Fitting a nanobody to a cupin protein from Aquitalea

How do you bind a surface where oily side chains, exposed backbone and charges of both signs all lie close together? Covering the oily parts is usually rewarding, but any polar group buried along with them needs a partner to replace the water it loses. That was the problem posed by this site on a cupin domain-containing protein from Aquitalea.

The target sequence, possibly a single domain of the protein: MTSITHFSKTVTPVEDRPRADRLLQGNPLRHTWTHYETTDQLLSCGVWACGTGAWRIQFADDKHEFFCVIEGLVRLHDEAGGVVEVGAGEAAVIPAGFVGVFEVVAPVKKYFVVCQMPDRSAA

The starting nanobody: QVQLVETGGGLVQAGGSLRLSCATSGFTSGIYFVGWYRQAPGKERELVASILRERNYYYADSVKGRFTISRDNAKNTISLEMNSLKPDDTAVYYCNIVPISNLGKNNWGQGTQVTVSS

In silico complex, binder last:
Amino acid sequence: MTSITHFSKTVTPVEDRPRADRLLQGNPLRHTWTHYETTDQLLSCGVWACGTGAWRIQFADDKHEFFCVIEGLVRLHDEAGGVVEVGAGEAAVIPAGFVGVFEVVAPVKKYFVVCQMPDRSAA
Amino acid sequence: QVQLVETGGGLVQAGGSLRLSCATSGFTSGIYFVGWYRQAPGKERELVASILRERNYYYADSVKGRFTISRDNAKNTISLEMNSLKPDDTAVYYCNIVPISNLGKNNWGQGTQVTVSS
């Protein structure tokens, strides 16, 4: 039976930290509550929280992330020197192939949707 | 090609001081990040001190108040002043510089050994 997933249900978070070879500031503890994930793992959704810090990110060519900040402030830095700030109540997309820095300026909690769009063979 | 050379390591007694230096060459764009990391045998590399965008300083709790990172743009050098050294500071120390034009790649030097004896 297909049913609606509400994010109010209790989920045990996965804890981690940024990889040392990508870490630029801090040593923030990150929590990921995955509330919904398809069986092929191409779509996952939930809540994410992180303390202050900054680390390099490089998205695969098929990975996109939508997120909406519940509280806190993040900055996304690109290789052209651009900076995008996303604060509480605001949303953004990190597109496939993005190379840059994810900075947590104030401790953040966000809703996220990660989608991986696998290559399709020509028909 | 970016090249980094760390110097200034050595053997020192606990309570002593060392100054590490990282000479840089090959950069053609602005520097986004400079940092010092260390790796003790059997442990993961850890961030010790950094400067992000020339103004956001960070120090690991284990070195706060004892270590000072600085950058001299005119000499293209990054320094780590280490005071009140402890045996737990023993590690290979690496500098890393990330230019704005290539945020996806680390630029590590070869490292310099710091050994702190009791």
């Amino acid at each position: 039976m297909t049913s609606i997933t509400h994010f109010s249900k209790t989920v045990t978070p996965v804890e981690d930290r940024p990889r040392a070879d990508r870490l630029l500031q801090g040593n923030p503890l990150r929590h990921t509550w995955t509330h919904y994930e398809t069986t092929d793992q191409l779509l996952s959704c939930g809540v994410w929280a992180c303390g202050t810090g900054a680390w390099r990110i490089q998205f695969a060519d098929d990975k996109h992330e939508f997120f909406c900040v519940i509280e806190g402030l993040v900055r996304l830095h690109d290789e052209a020197g651009g900076v995008v700030e996303v604060g509480a109540g605001e949303a953004a997309v990190i597109p496939a192939g993005f190379v840059g820095v994810f900075e947590v300026v104030a401790p953040v909690k966000k809703y996220f949707v990660v989608c991986q769009m696998p290559d399709r063979s020509a028909a | 090609q970016v090249q980094l050379v760390e110097t200034g390591g050595g053997l020192v007694q606990a309570g002593g001081s060392l100054r590490l230096s990282c000479a840089t060459s090959g950069f053609t764009s602005g520097i986004y990040f400079v940092g010092w990391y260390r790796q003790a045998p059997g442990k993961e590399r850890e961030l010790v001190a950094s400067i992000l965008r020339e103004r956001n300083y960070y120090y690991a709790d284990s070195v706060k108040g004892r270590f000072t990172i600085s950058r001299d743009n005119a000499k293209n050098t990054i320094s780590l002043e280490m005071n009140s050294l402890k045996p737990d500071d023993t590690a290979v120390y690496y500098c890393n510089i990330v230019p704005i034009s290539n945020l996806g790649k680390n630029n590590w030097g070869q490292g310099t050994q710091v050994t702190v004896s009791s």

Nothing here was measured: both the complexes and the effects on binding came from computation. Numbering runs sequentially along each chain, without an antibody scheme.

Let's begin with the starting pose. The binder's CDR2 and nearby framework lay along the target loop from Leu23 to Gly26. In CDR1, Tyr32 rested on the target's His77 and Val101, and Phe33 on its Leu24. CDR3 reached the target's Asp21, Arg56 and Glu79. Each mutant carried two substitutions in the binder and was compared with the reference, the best design up to that point.

1. With F33H and N102Y, predicted binding was weaker. His33 still lay against the target's Leu24, as phenylalanine had, and added a hydrogen bond to its backbone. Tyr102, like the asparagine before it, only grazed the target's Glu79, while the binder's Trp108 lost contact with the target's Asp21. An extra hydrogen bond need not be a net gain, perhaps because it must repay the cost of shedding water.

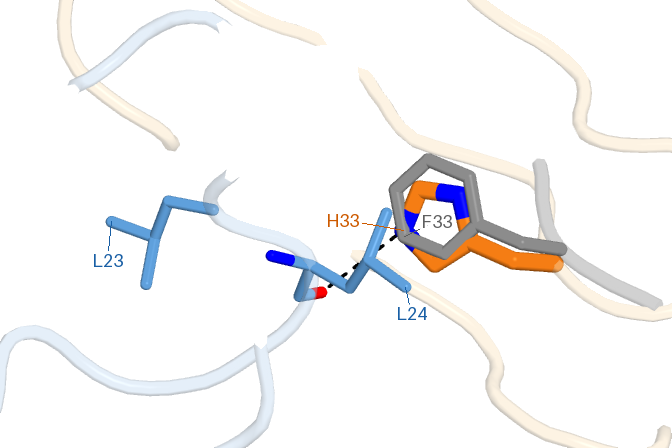
F33H beside the target's Leu23 and Leu24, with the old side chain gray, the new one orange and target residues blue. Only one of the repeated predictions is pictured each time, with dashes for its possible hydrogen bonds; only those that persist from model to model count as bonds in the text.

2. Y32F and G104I were together predicted to be harmless, and the reference stayed. Removing the hydroxyl at binder position 32 cost a hydrogen bond to the target's His77, but the ring still covered His77 and Val101. Ile104 traded glycine's backbone hydrogen bond to the target's Arg56 for packing on its Gln58 and Val99. Trp108 again left the target's Asp21. Gains and losses may have cancelled.

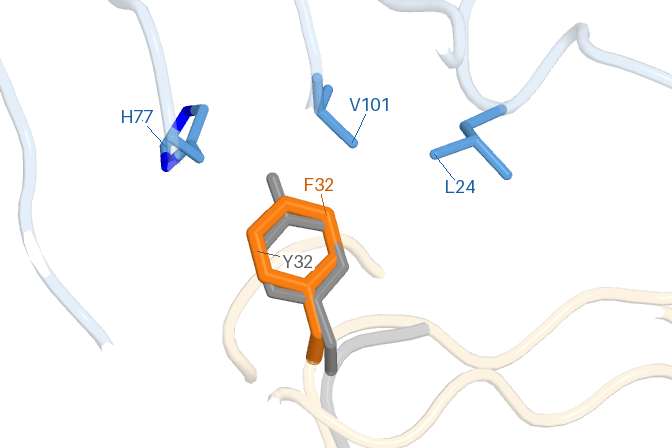
Y32F with the target's Leu24, His77 and Val101.

3. The mutant carrying R55T and N102D came out ahead in the prediction and became the reference. Why? The contacts did not say. Binder position 55 had no lasting contact as either arginine or threonine, and Asp102 put a negative charge near the target's Glu79, which would ordinarily be unfavorable.

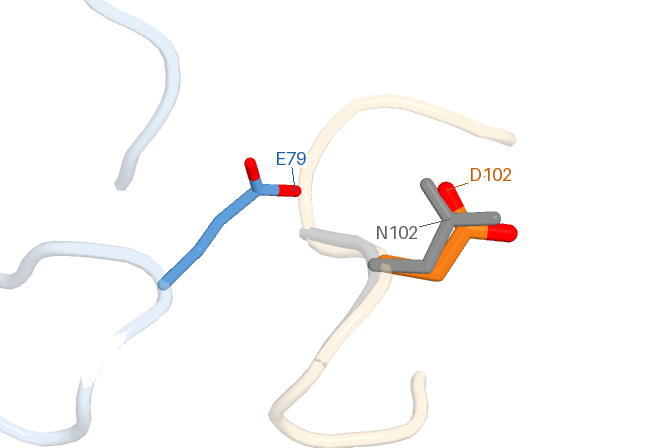
N102D next to the target's Glu79.

4. S50A with L103H was predicted to diminish binding sharply. In the reference, the binder's Ser50 hydrogen-bonded to the target's Gln25 and Leu24 backbone, while Leu103 lay against the target's Glu79 and Gly100. Alanine has no hydroxyl, and histidine is more polar than leucine, so either change could have mattered. The mutant could not be placed reliably, leaving no new contacts to read.

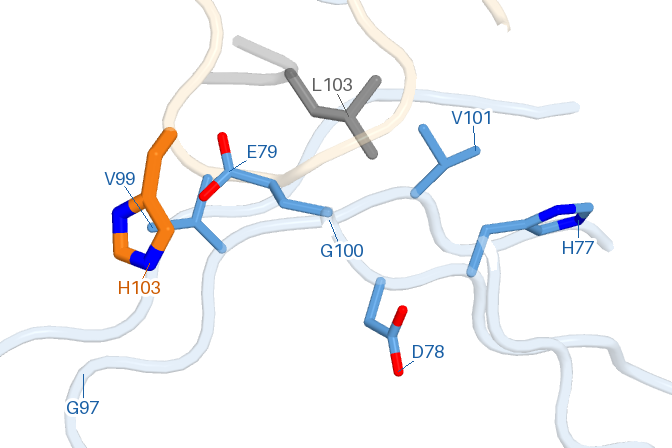
L103H overlaid on the earlier design's pose, near target residues including His77, Glu79, Gly100 and Val101.

5. Predicted binding was far weaker for S50L and N106L. The binder's Asn106 had linked the target's Asp21 backbone and Arg56 through hydrogen bonds, a job suited to an amide that can both donate and accept. Leucine's side chain can do neither, so it could replace the bonds of neither Asn106 nor Ser50. That was a plausible cause, although no dependable pose emerged to check it.

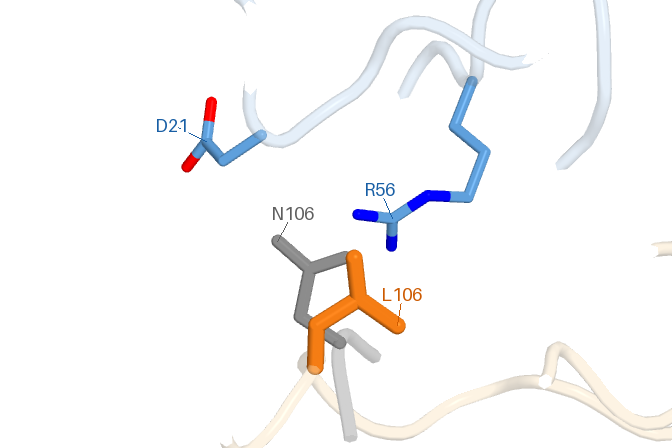
N106L overlaid on the earlier design's pose, with the target's Asp21 and Arg56.

6. L52P and N106Q fell far behind in the prediction. Leu52 had packed against the target's Gln25, which proline hardly reached. Gln106 kept an amide, but one carbon farther out, and it touched the target's Asp21 without making either of asparagine's hydrogen bonds. Two backbone bonds also went, from binder Asn56 to target Gln25 and from binder Leu103 to target Arg56. Both CDR2 and CDR3 seemed to have loosened.

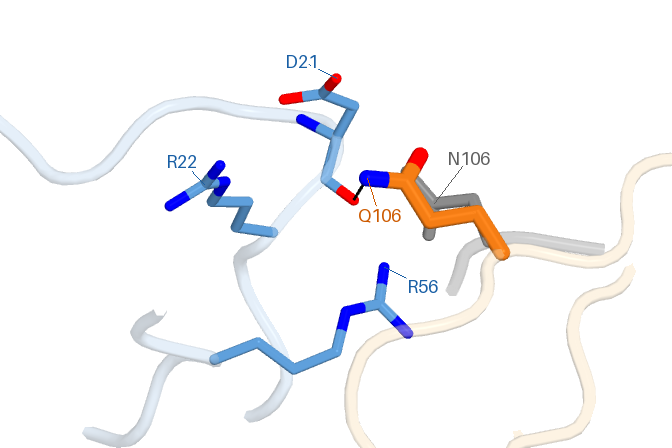
N106Q with the target's Asp21, Arg22 and Arg56.

7. Y32F, now paired with I100V, was predicted to boost binding, and both substitutions were carried forward. Phe32 again kept the packing on the target's His77 and Val101 without the hydrogen bond. Val100, like isoleucine, only brushed the target's Glu79 and Gly81. The binder's Leu103 lost its backbone bond to the target's Arg56, and Trp108 its contact with Asp21. None of this explained the gain, but the tyrosine hydroxyl looked dispensable.

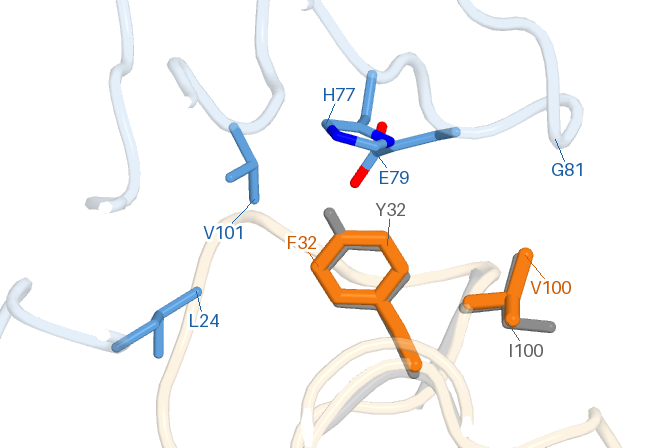
Y32F and I100V with the target's Leu24, His77, Glu79, Gly81 and Val101.

8. The combination of L52M and L103W was predicted to be harmful. Met52 reached beyond the target's Gln25 to its Ala54 and Glu103. The binder's Arg53 left the target's His77 and formed a salt bridge with that glutamate, though close to the target's Arg75. Trp103 covered the same patch as leucine but lost the backbone bond to the target's Glu79, and Ser50 lost its bond to Gln25. The larger side chains may have bought contact at the expense of polar fit.

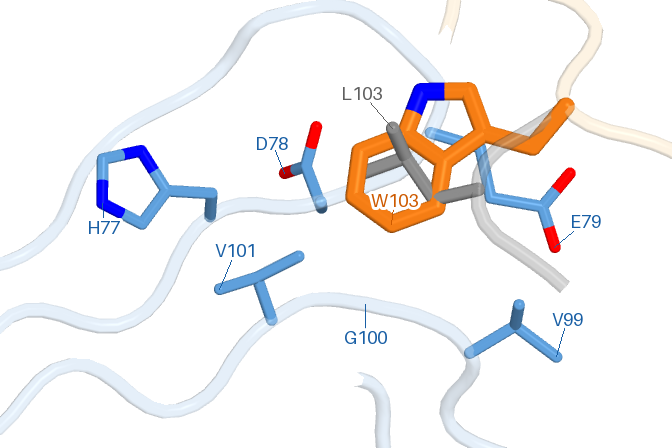
L103W among the target's His77, Asp78, Glu79, Val99, Gly100 and Val101.

9. F33Y and N106G gave weaker predicted binding. Tyr33 kept its packing on the target's Leu24 and added a backbone hydrogen bond there, just as histidine had. Gly106, with no side chain, gave up both bonds to the target's Asp21 and Arg56. That loss was the more obvious suspect, though the two effects could not be separated.

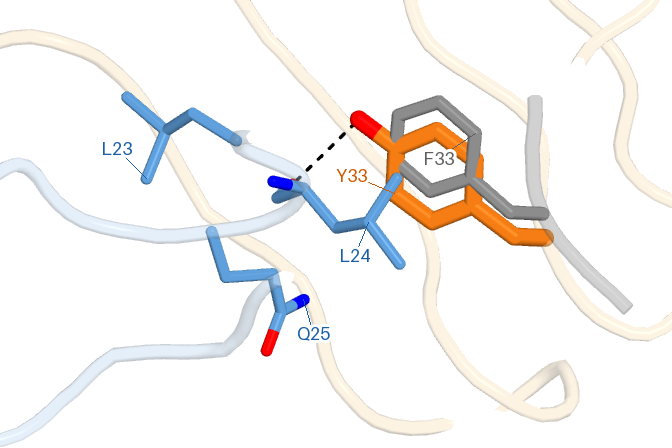
F33Y with the target's Leu23, Leu24 and Gln25.

10. For L52H with G104H, the prediction put the mutant far behind. The binder's Leu52 had rested on the target's Gln25, and Gly104 had offered a backbone bond to its Arg56. No trustworthy pose showed what the histidines did. Since isoleucine had been tolerated at 104 in the second mutant, a simple need for glycine was an unlikely explanation.

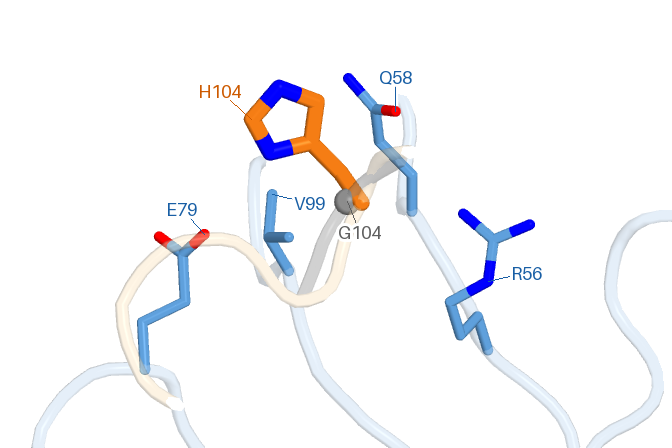
G104H with the target's Arg56, Gln58, Glu79 and Val99.

11. V100K and S101D left predicted binding about level, and neither was kept. You might expect a lysine to find the target's Asp78 or Glu79, but Lys100 only skimmed them, forming no salt bridge. Asp101 stayed as marginal to Glu79 as serine had been, and the binder's Ser50 lost its bond to the target's Gln25. These two CDR3 positions seemed too peripheral for charge to count for much.

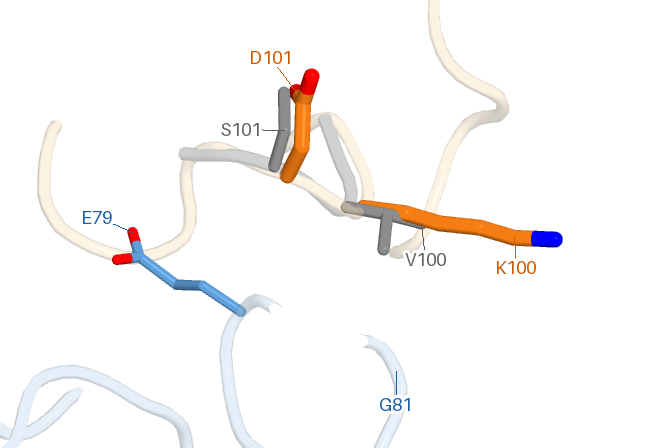
V100K and S101D near the target's Glu79 and Gly81.

12. Predicted binding was stronger with G30K and F33A, making this mutant the reference. Position 30 made no persistent contact before or after. Ala33 scarcely reached the target's Leu24, but the binder's Phe32 now packed there, and Leu52 gained the target's Ala54. In exchange, the binder's Leu47 left Leu24, Gly104 lost its bond to the target's Arg56, and Arg53 approached the target's Arg75. Removing one ring may have let its neighbor settle in, although a contribution from Lys30 could not be excluded.

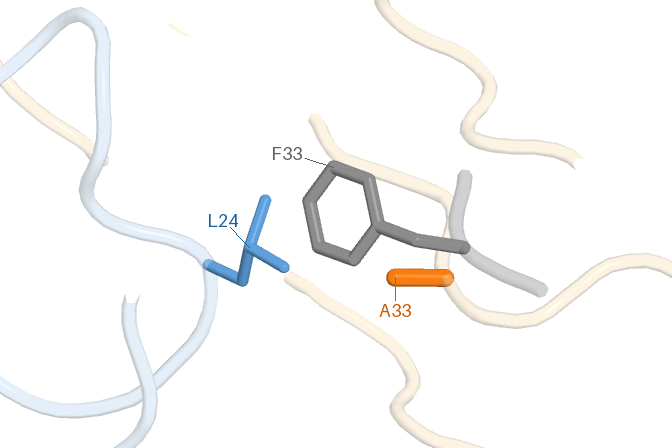
F33A beside the target's Leu24.

13. Y58N and N106R were predicted to diminish binding. Asn58 kept tyrosine's contact with the target's Gln25 and replaced packing on Gly26 with a hydrogen bond to its backbone. Arg106 lost both of asparagine's bonds and set a positive charge beside the target's Arg56. The binder's Asn96 also let go of that arginine, though Gly104 regained it. Repulsion and lost bonds were likely contributors.

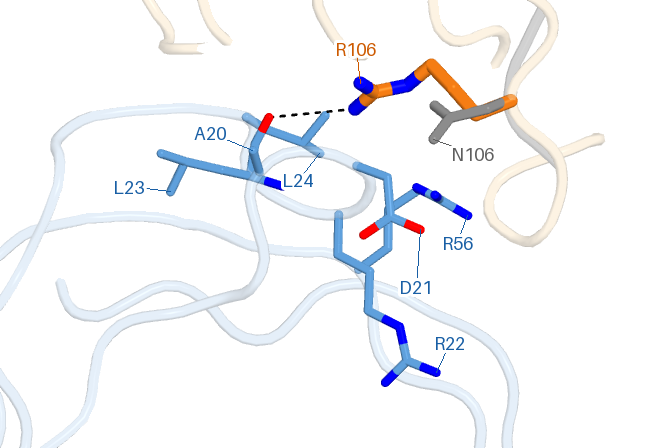
N106R with the target's Arg56 and the stretch from Ala20 to Leu24.

14. With F32L and S101K, the prediction showed little change, so the reference stood. Leu32 held on to the target's His77 and Val101 but not Leu24, which the binder's Val98 picked up. Leu52 slipped off the target's Ala54, and Lys101, like serine, only grazed its Glu79. Position 32 apparently could manage with a nonaromatic hydrophobe.

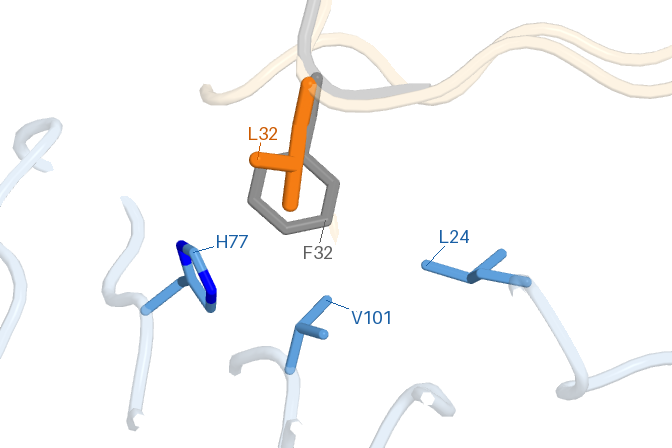
F32L with the target's Leu24, His77 and Val101.

15. N56T and N106H were predicted to be roughly neutral and were not adopted. The binder's Thr56 kept the backbone bond to the target's Gln25 but lost asparagine's second bond. His106 packed on the target's Asp21 instead of bonding to its backbone, and still hydrogen-bonded to Arg56. The binder's Gly104 also bonded to that arginine, and Arg53 gained a salt bridge with the target's Glu103. Histidine was the only replacement at 106 to keep the arginine bond, which may explain why it was tolerated.

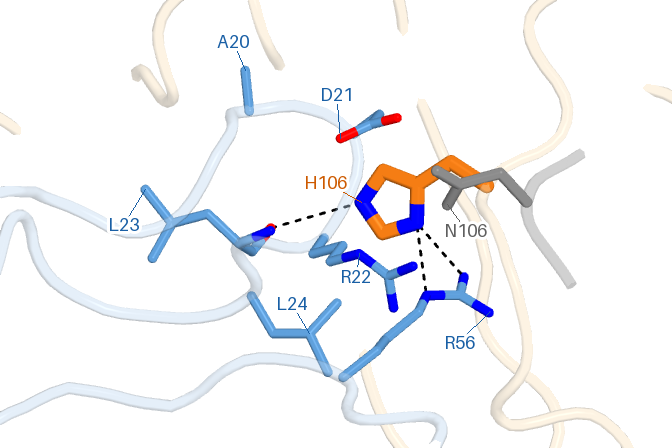
N106H with the target's Arg56 and residues Ala20 through Leu24.

The best design overall was therefore the twelfth mutant, carrying G30K, Y32F, F33A, R55T, I100V and N102D. Its interface was modelled with confidence, and its predicted binding was far stronger than the starting nanobody's.

Its sequence: QVQLVETGGGLVQAGGSLRLSCATSGFTSKIFAVGWYRQAPGKERELVASILRETNYYYADSVKGRFTISRDNAKNTISLEMNSLKPDDTAVYYCNIVPVSDLGKNNWGQGTQVTVSS

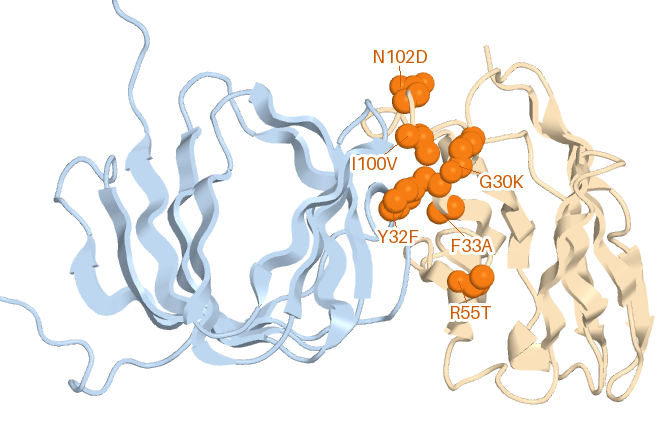
The final complex, with the target pale blue, the binder pale orange and side chains that differ from the start as orange spheres.

So what did this target want from a binder? Remembering that substitutions came in pairs, the predictions favored hydrogen bonds along the target's Leu23 to Gln25 loop, supplied by the binder's Tyr37, Ser50 and Asn56, with Leu47, Leu52 and Tyr58 packing alongside. They favored a hydrophobic side chain at binder position 32 and leucine at 103, both covering the target's His77 and Val101, with a small residue at 33. At binder position 106 they favored a hydrogen-bonding partner for the target's Arg56, either asparagine or histidine. Binder positions 100 and 101 tolerated charge.

The predictions argued against mutants that removed the Ser50 hydroxyl, replaced Leu52, put histidine or tryptophan at 103, or placed a polar ring at 33. Above all, they consistently disfavored mutants in which binder position 106 could no longer hydrogen-bond to the target's Arg56.